Mutating an antibody Fv against an Hpt domain protein

Our target was an Hpt domain-containing protein from Eubacteriales: MCFSQLLVLIGVDAPDAVARFGGQEALLRRFLLKFPQDPTFGALDAAHNAGDIEALTRQVHTLKGVTANLGLAPLSRLAADYLAALRAGTPLSALDAQYQALCAEYRRVTEAIVQFSAGNPA

The starting Fv, numbered sequentially along each chain, was: VH: EVQLVQSGAEVKKPGASVKVSCKASGYTFTSYDIHWVRQAPGQGLEWIGYINIKSGTTTYRRKFQGRVTMTADTSTSTVYMELSSLRSEDTAVYYCARFSLDDFDKTYWGQGTLVTVSS VL: DVQVTQSPSSLSASVGDRVTITCRSSQSSSNFFARFGLSWYLHKPGKAPQLLIYEASKRASGVPDRFSGSGSGTDFTLTISSLQPEDFATYYCQQMLGPRFTFGQGTKVEIK

Folding the sequences together gives this model.
Amino acid sequence: MCFSQLLVLIGVDAPDAVARFGGQEALLRRFLLKFPQDPTFGALDAAHNAGDIEALTRQVHTLKGVTANLGLAPLSRLAADYLAALRAGTPLSALDAQYQALCAEYRRVTEAIVQFSAGNPA
Amino acid sequence: EVQLVQSGAEVKKPGASVKVSCKASGYTFTSYDIHWVRQAPGQGLEWIGYINIKSGTTTYRRKFQGRVTMTADTSTSTVYMELSSLRSEDTAVYYCARFSLDDFDKTYWGQGTLVTVSS
Amino acid sequence: DVQVTQSPSSLSASVGDRVTITCRSSQSSSNFFARFGLSWYLHKPGKAPQLLIYEASKRASGVPDRFSGSGSGTDFTLTISSLQPEDFATYYCQQMLGPRFTFGQGTKVEIK
């Protein structure tokens, strides 16, 4: 699998994302391949399981920002929608399906990146 | 091996222009950006800007916008930085560099070019 | 432009001392980009700058173990665990944001 195929698979809007990185695909690649090492989602999941709404909201906001800048459009949209619901005061019990969709998309994206990295060692 | 070799020292009067060259070897020239950094006497390192070699696209630090021009000649694997309307505060050692954006742990620098601006 | 602020601007130390230099990045919108875009350089007069640390904490090839980098959020630290005679130099943090780079003002480490 080549890098352009990875971008399609994980839903990156390549022209927009590359433009944010000054037209440098190599720079986008560098940060995108580091994304699975970002601790945000681990902290997000821990806050969710603890019922810590303030911490959860902070981590979801951070995840939205990181994913938007990397061009991970489906994941960023799921994070943005979840963030809006948290800020509106929607109880976690009403958001379980939305949270599970966020987790599933995060897993799909990070597993694809890890698999790509394993097949394309630096 | 990757090498960046710069042109020699220059002495200029205020108001003149200077054009420093940076010849690259040991890698695919069009695959990497070249950045320019300077250090004035007694001062820190200051990033000037970069050029994307493949596209010719440039980005300059705001304070240099309008006075600096970076170009590349792919036939000679050479980057040029031209700084116009020189002032005494432009006296500095000018470096070209290929930063570790692609290799994660490597940077490559030219040897530096002293530009002296004096009346 | 992203700004980086180093502290201190200079220090005096003896061989064997532990030296700590700090850098704060104005890239506050994401700890991810701040951390993975943060590098430390050593610079001596008449020589090209030398990369010491990249991605906030990873030593560049050939850099001795006494150099380490750490950081969280937008606050980063370079530590020299036991200063050697060759370590008297000026140290710079460098923040990358997209294609743009910013150097801190530098920290001059001088012999006491």

Every structure and outcome here was predicted by a model, so each is plausible but untested by experiment.

The first candidate carried VL F33Y, and its predicted affinity was far lower than that of the starting design, our initial reference. The phenylalanine had rested against target F21, F31, V66, N69 and L70. With tyrosine, the model could not place the Fv reliably, perhaps because this largely nonpolar patch had no place for a hydroxyl.

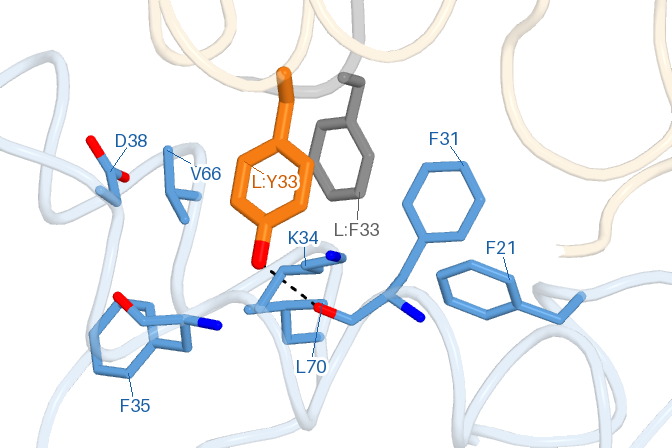
VL F33Y, old side chain gray and new orange, with target residues including F21, F31 and V66 in blue. Here and below, any dashes link polar atoms that lie close in one sampled model; the description keeps to bonds found in a majority of the models.

Pairing VH D105A with VL P99A was expected to reduce affinity. The aspartate had made no stable contact, while the proline had leaned on target G22. The new complex was too uncertain to show which mutation mattered.

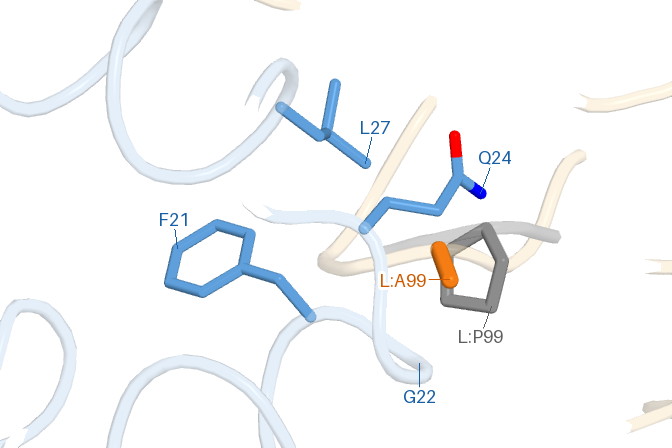
VL P99A with target F21, G22, Q24 and L27.

VH D102S with VL F32Y made binding much less likely, by the model, and gave no dependable structure. The aspartate had only grazed target A26, but the phenylalanine had nestled among target F31, K34, F35, D38, V66 and L70. I would suspect another buried hydroxyl, though the pair could not settle that.

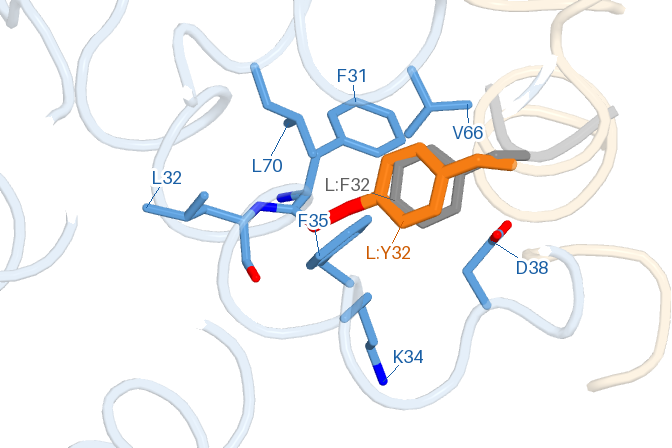
VL F32Y with target F31, K34, F35, V66 and L70.

Next came VH L101Y with VL G98M, and predicted affinity was higher. In CDR-H3, tyrosine kept leucine's contact with target L27 and added Q24. In CDR-L3, glycine had merely brushed target R20 and L27, whereas methionine reached F21 and N69. The extra packing from one or both apparently outweighed a lost hydrogen bond between VH Y50 and the target G22 backbone. This became the reference.

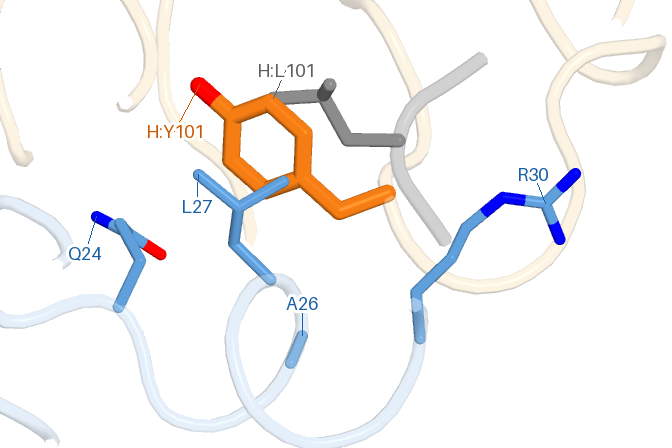
VH L101Y with target Q24, A26, L27 and R30.

VH D102V with VH F104E was predicted to diminish binding. The aspartate's backbone had hydrogen-bonded to target R30, while valine only skimmed target A26 and R29. The phenylalanine had lightly touched that arginine, and glutamate, despite its complementary charge, found no lasting partner.

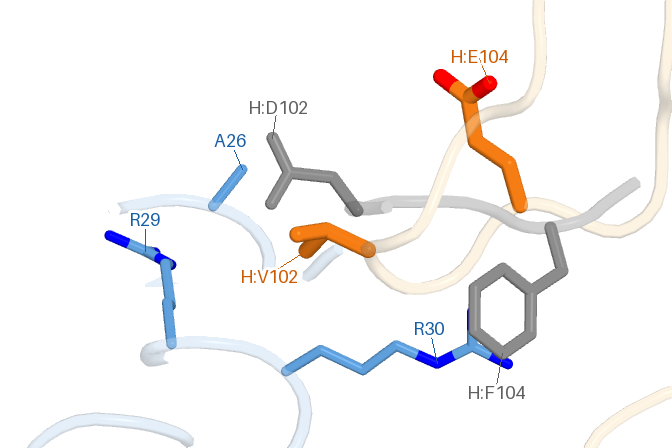
VH D102V and F104E with target A26, R29 and R30.

VL P99A, now alone, was expected to enhance affinity, and it joined the reference. Proline's packing on target G22 gave way to faint contacts with F21, G22 and L27, which did not explain the gain. The result cast suspicion on VH D105A in the earlier pair, although the surrounding loops had since changed.

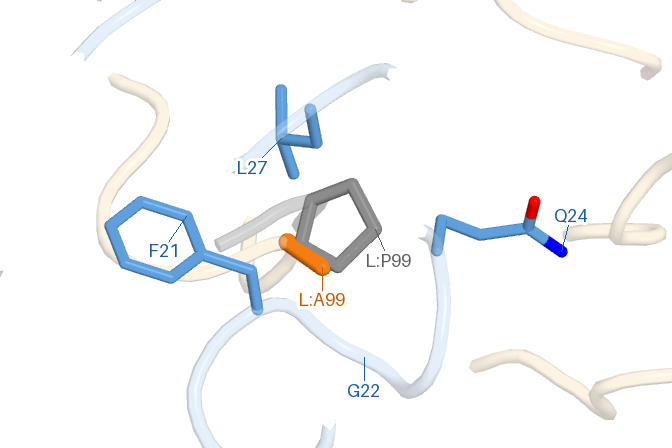
VL P99A with target F21, G22, Q24 and L27.

With VL M98L, predicted affinity was about the same. Methionine had lain against target R20, F21 and N69, and leucine kept only F21. A backbone hydrogen bond from VL F36 to target R30 also went. Covering target F21 may have been the part that counted, but the reference kept methionine.

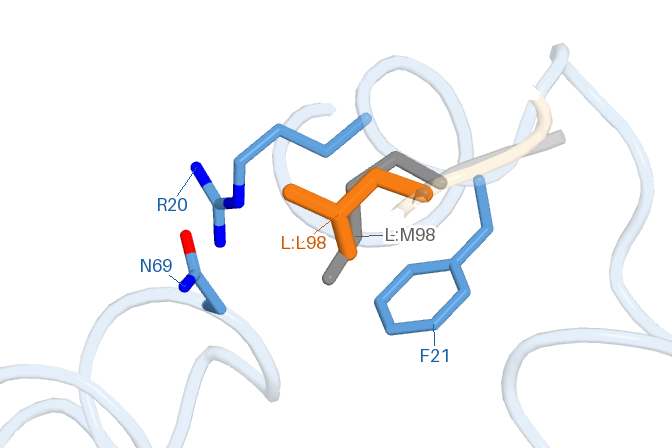
VL M98L with target R20, F21 and N69.

In CDR-L2, VL E55Q was predicted to diminish binding sharply. Glutamate had formed salt bridges with target R30 and K34, whereas glutamine, similar in size but neutral, scarcely reached R30. Among other shifts, VH D102 gained a salt bridge to that arginine without making up the loss. The charge at VL 55 seemed to matter.

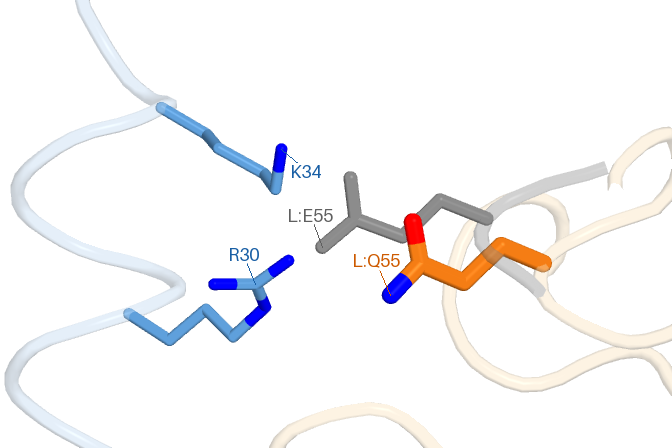
VL E55Q with target R30 and K34.

Combining VL N31D and VL M98G gave far lower predicted affinity. Neither residue at VL 31 held a steady contact. Glycine gave up methionine's packing on target R20, F21 and N69, and the VL F36 backbone bond to target R30 disappeared. Since the leucine candidate had lost that bond harmlessly, the missing bulk was a likelier cause, though the added charge could have contributed.

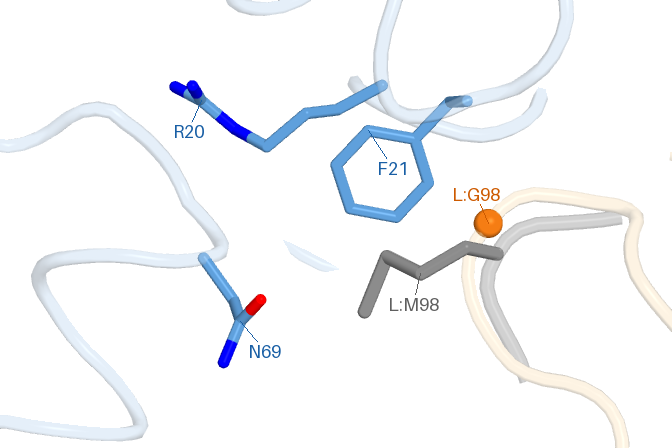
VL M98G with target R20, F21 and N69.

VL F36Y left the Fv about as likely to bind, by the model, and was not adopted. Both rings lay against target F31 and K34, and the backbone bond to target R30 survived. Here, it seemed, a hydroxyl had room.

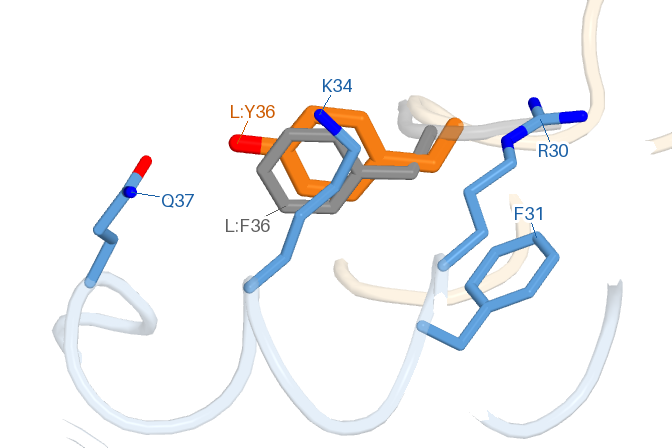
VL F36Y with target R30, F31, K34 and Q37.

VL A99F was expected to reduce affinity greatly. The ring pressed against target F21, G22 and L27, which alanine had hardly touched, but neighbouring VL M98 lost target N69. More contact at one position may therefore have meant crowding for the loop.

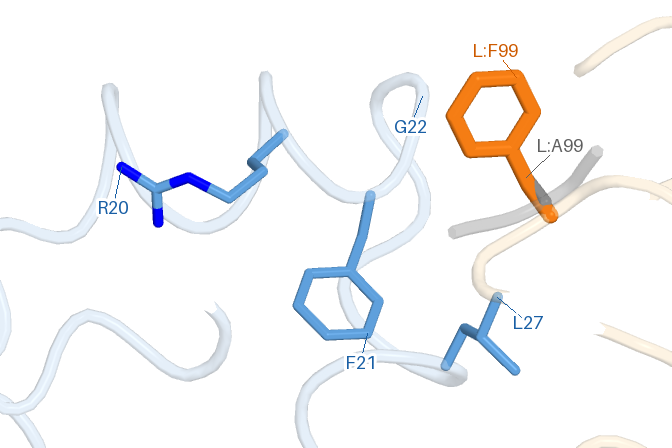
VL A99F with target R20, F21, G22 and L27.

Over in CDR-H1, VH D33S was predicted to boost binding. Aspartate had packed against target Q24 and hydrogen-bonded to it. Serine instead bonded to the backbone of target G22 and used its own backbone to bond to Q24. The smaller, neutral residue probably fitted this target loop more closely, and it was carried into the reference.

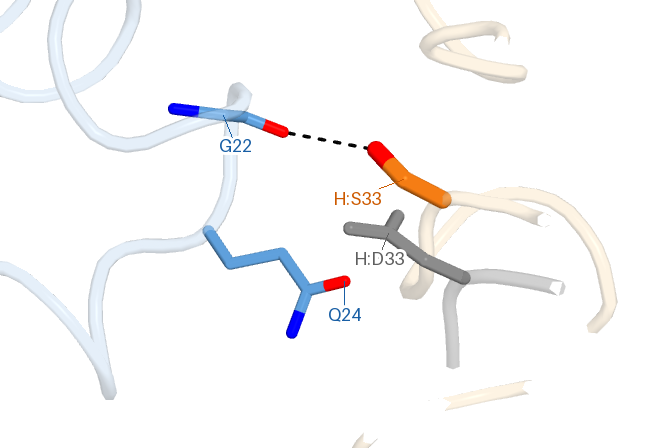
VH D33S with target G22 and Q24.

VL M96L made little difference to predicted affinity, so methionine stayed. Leucine held on to target F31 but let go of L27, and VH S33 lost its backbone bond to target Q24. Neither lost contact appeared essential.

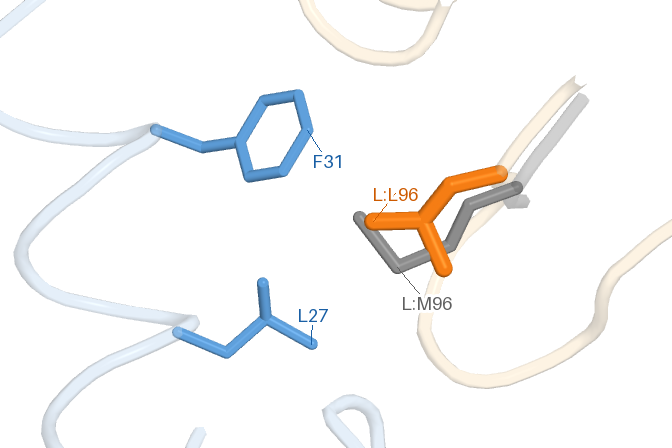
VL M96L with target L27 and F31.

A candidate with VH Y101L and VL F33Q was far less likely to bind, by the model, and could not be positioned with confidence. The tyrosine had covered target Q24, A26 and L27, and the phenylalanine target F31, V66, N69 and L70. Because the starting design had tolerated leucine at VH 101, I would lean toward blaming polar glutamine in a greasy patch, though it was not tested alone.

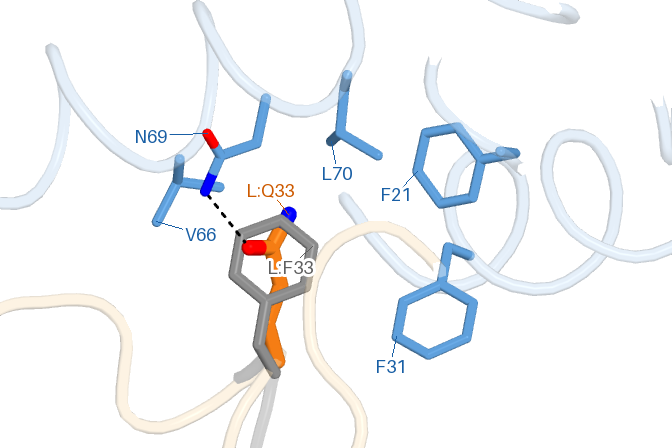
VL F33Q with target F21, F31, V66, N69 and L70.

For VL E55W, predicted affinity was much lower. Tryptophan lay against target K34 but could not replace the salt bridges to R30 and K34. Across the interface, VH S33 lost both hydrogen bonds, and new ones from VH N52 and VH Y101 to target G23 and Q24 did not compensate. As with glutamine, the missing charge was the probable cause.

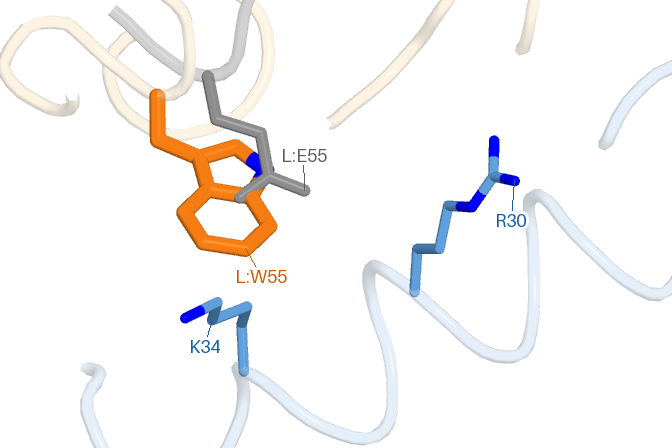
VL E55W with target R30 and K34.

VL F36Y returned on the reference containing VH S33, and predicted affinity was essentially unchanged. Either ring met target F31 and K34, and phenylalanine was retained.

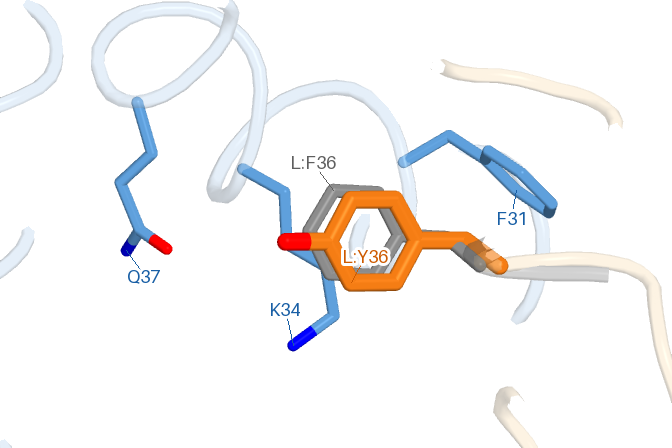
VL F36Y with target F31, K34 and Q37.

VL S29D together with VL A99S was expected to reduce affinity. VL 29 only grazed target T62 either way, and serine at VL 99 added a faint touch on target Q24 to alanine's light contacts. Elsewhere, VH S33 lost its bonds to target G22 and Q24, and VH Y50 came off G22. That disturbance could explain the drop, but neither mutation could be singled out.

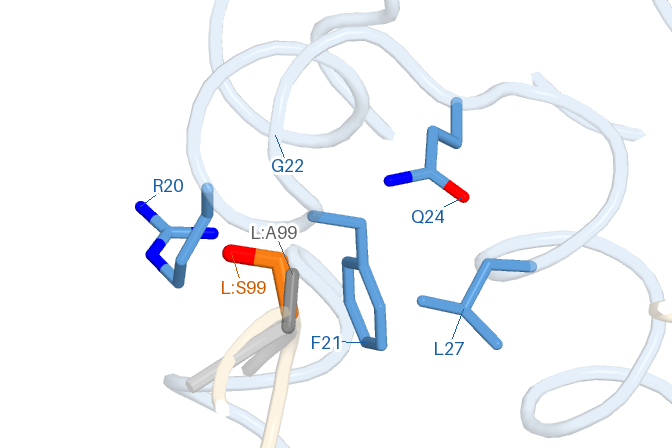
VL A99S with target F21, G22, Q24 and L27.

The best design overall thus carried VH D33S, VH L101Y, VL G98M and VL P99A. Its interface was confidently modelled, and its predicted affinity was far higher than at the start. Its sequence was: VH: EVQLVQSGAEVKKPGASVKVSCKASGYTFTSYSIHWVRQAPGQGLEWIGYINIKSGTTTYRRKFQGRVTMTADTSTSTVYMELSSLRSEDTAVYYCARFSYDDFDKTYWGQGTLVTVSS VL: DVQVTQSPSSLSASVGDRVTITCRSSQSSSNFFARFGLSWYLHKPGKAPQLLIYEASKRASGVPDRFSGSGSGTDFTLTISSLQPEDFATYYCQQMLMARFTFGQGTKVEIK

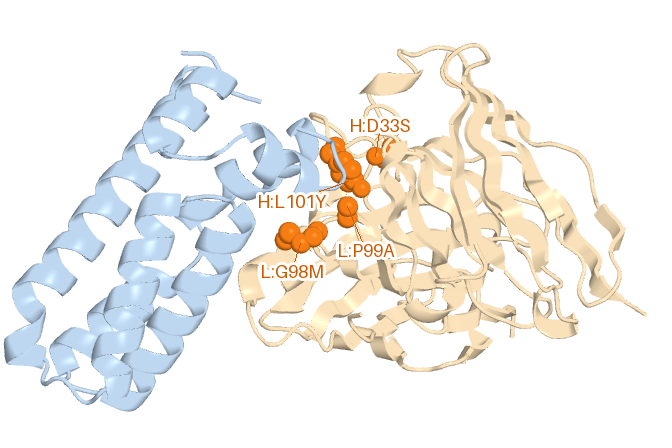
The final complex, target pale blue and Fv pale orange, with side chains that differ from the start as orange spheres.

So what did this target want? The predictions favored phenylalanines at VL 32 and 33, against the nonpolar patch around target F31, V66 and L70, and glutamate at VL 55, facing target R30 and K34. VH D105 also formed a salt bridge with that arginine in the final model. They favored small, polar serine at VH 33 and alanine at VL 99 beside the target's G22 loop, and tyrosine at VH 101, though its gain was never isolated. Methionine or leucine served at VL 96 and 98, and phenylalanine or tyrosine at VL 36.

The predictions argued against removing the charge at VL 55, adding polarity at VL 33, or putting a large ring at VL 99. On the weaker evidence of paired mutations, they also discouraged tyrosine at VL 32 and glycine at VL 98.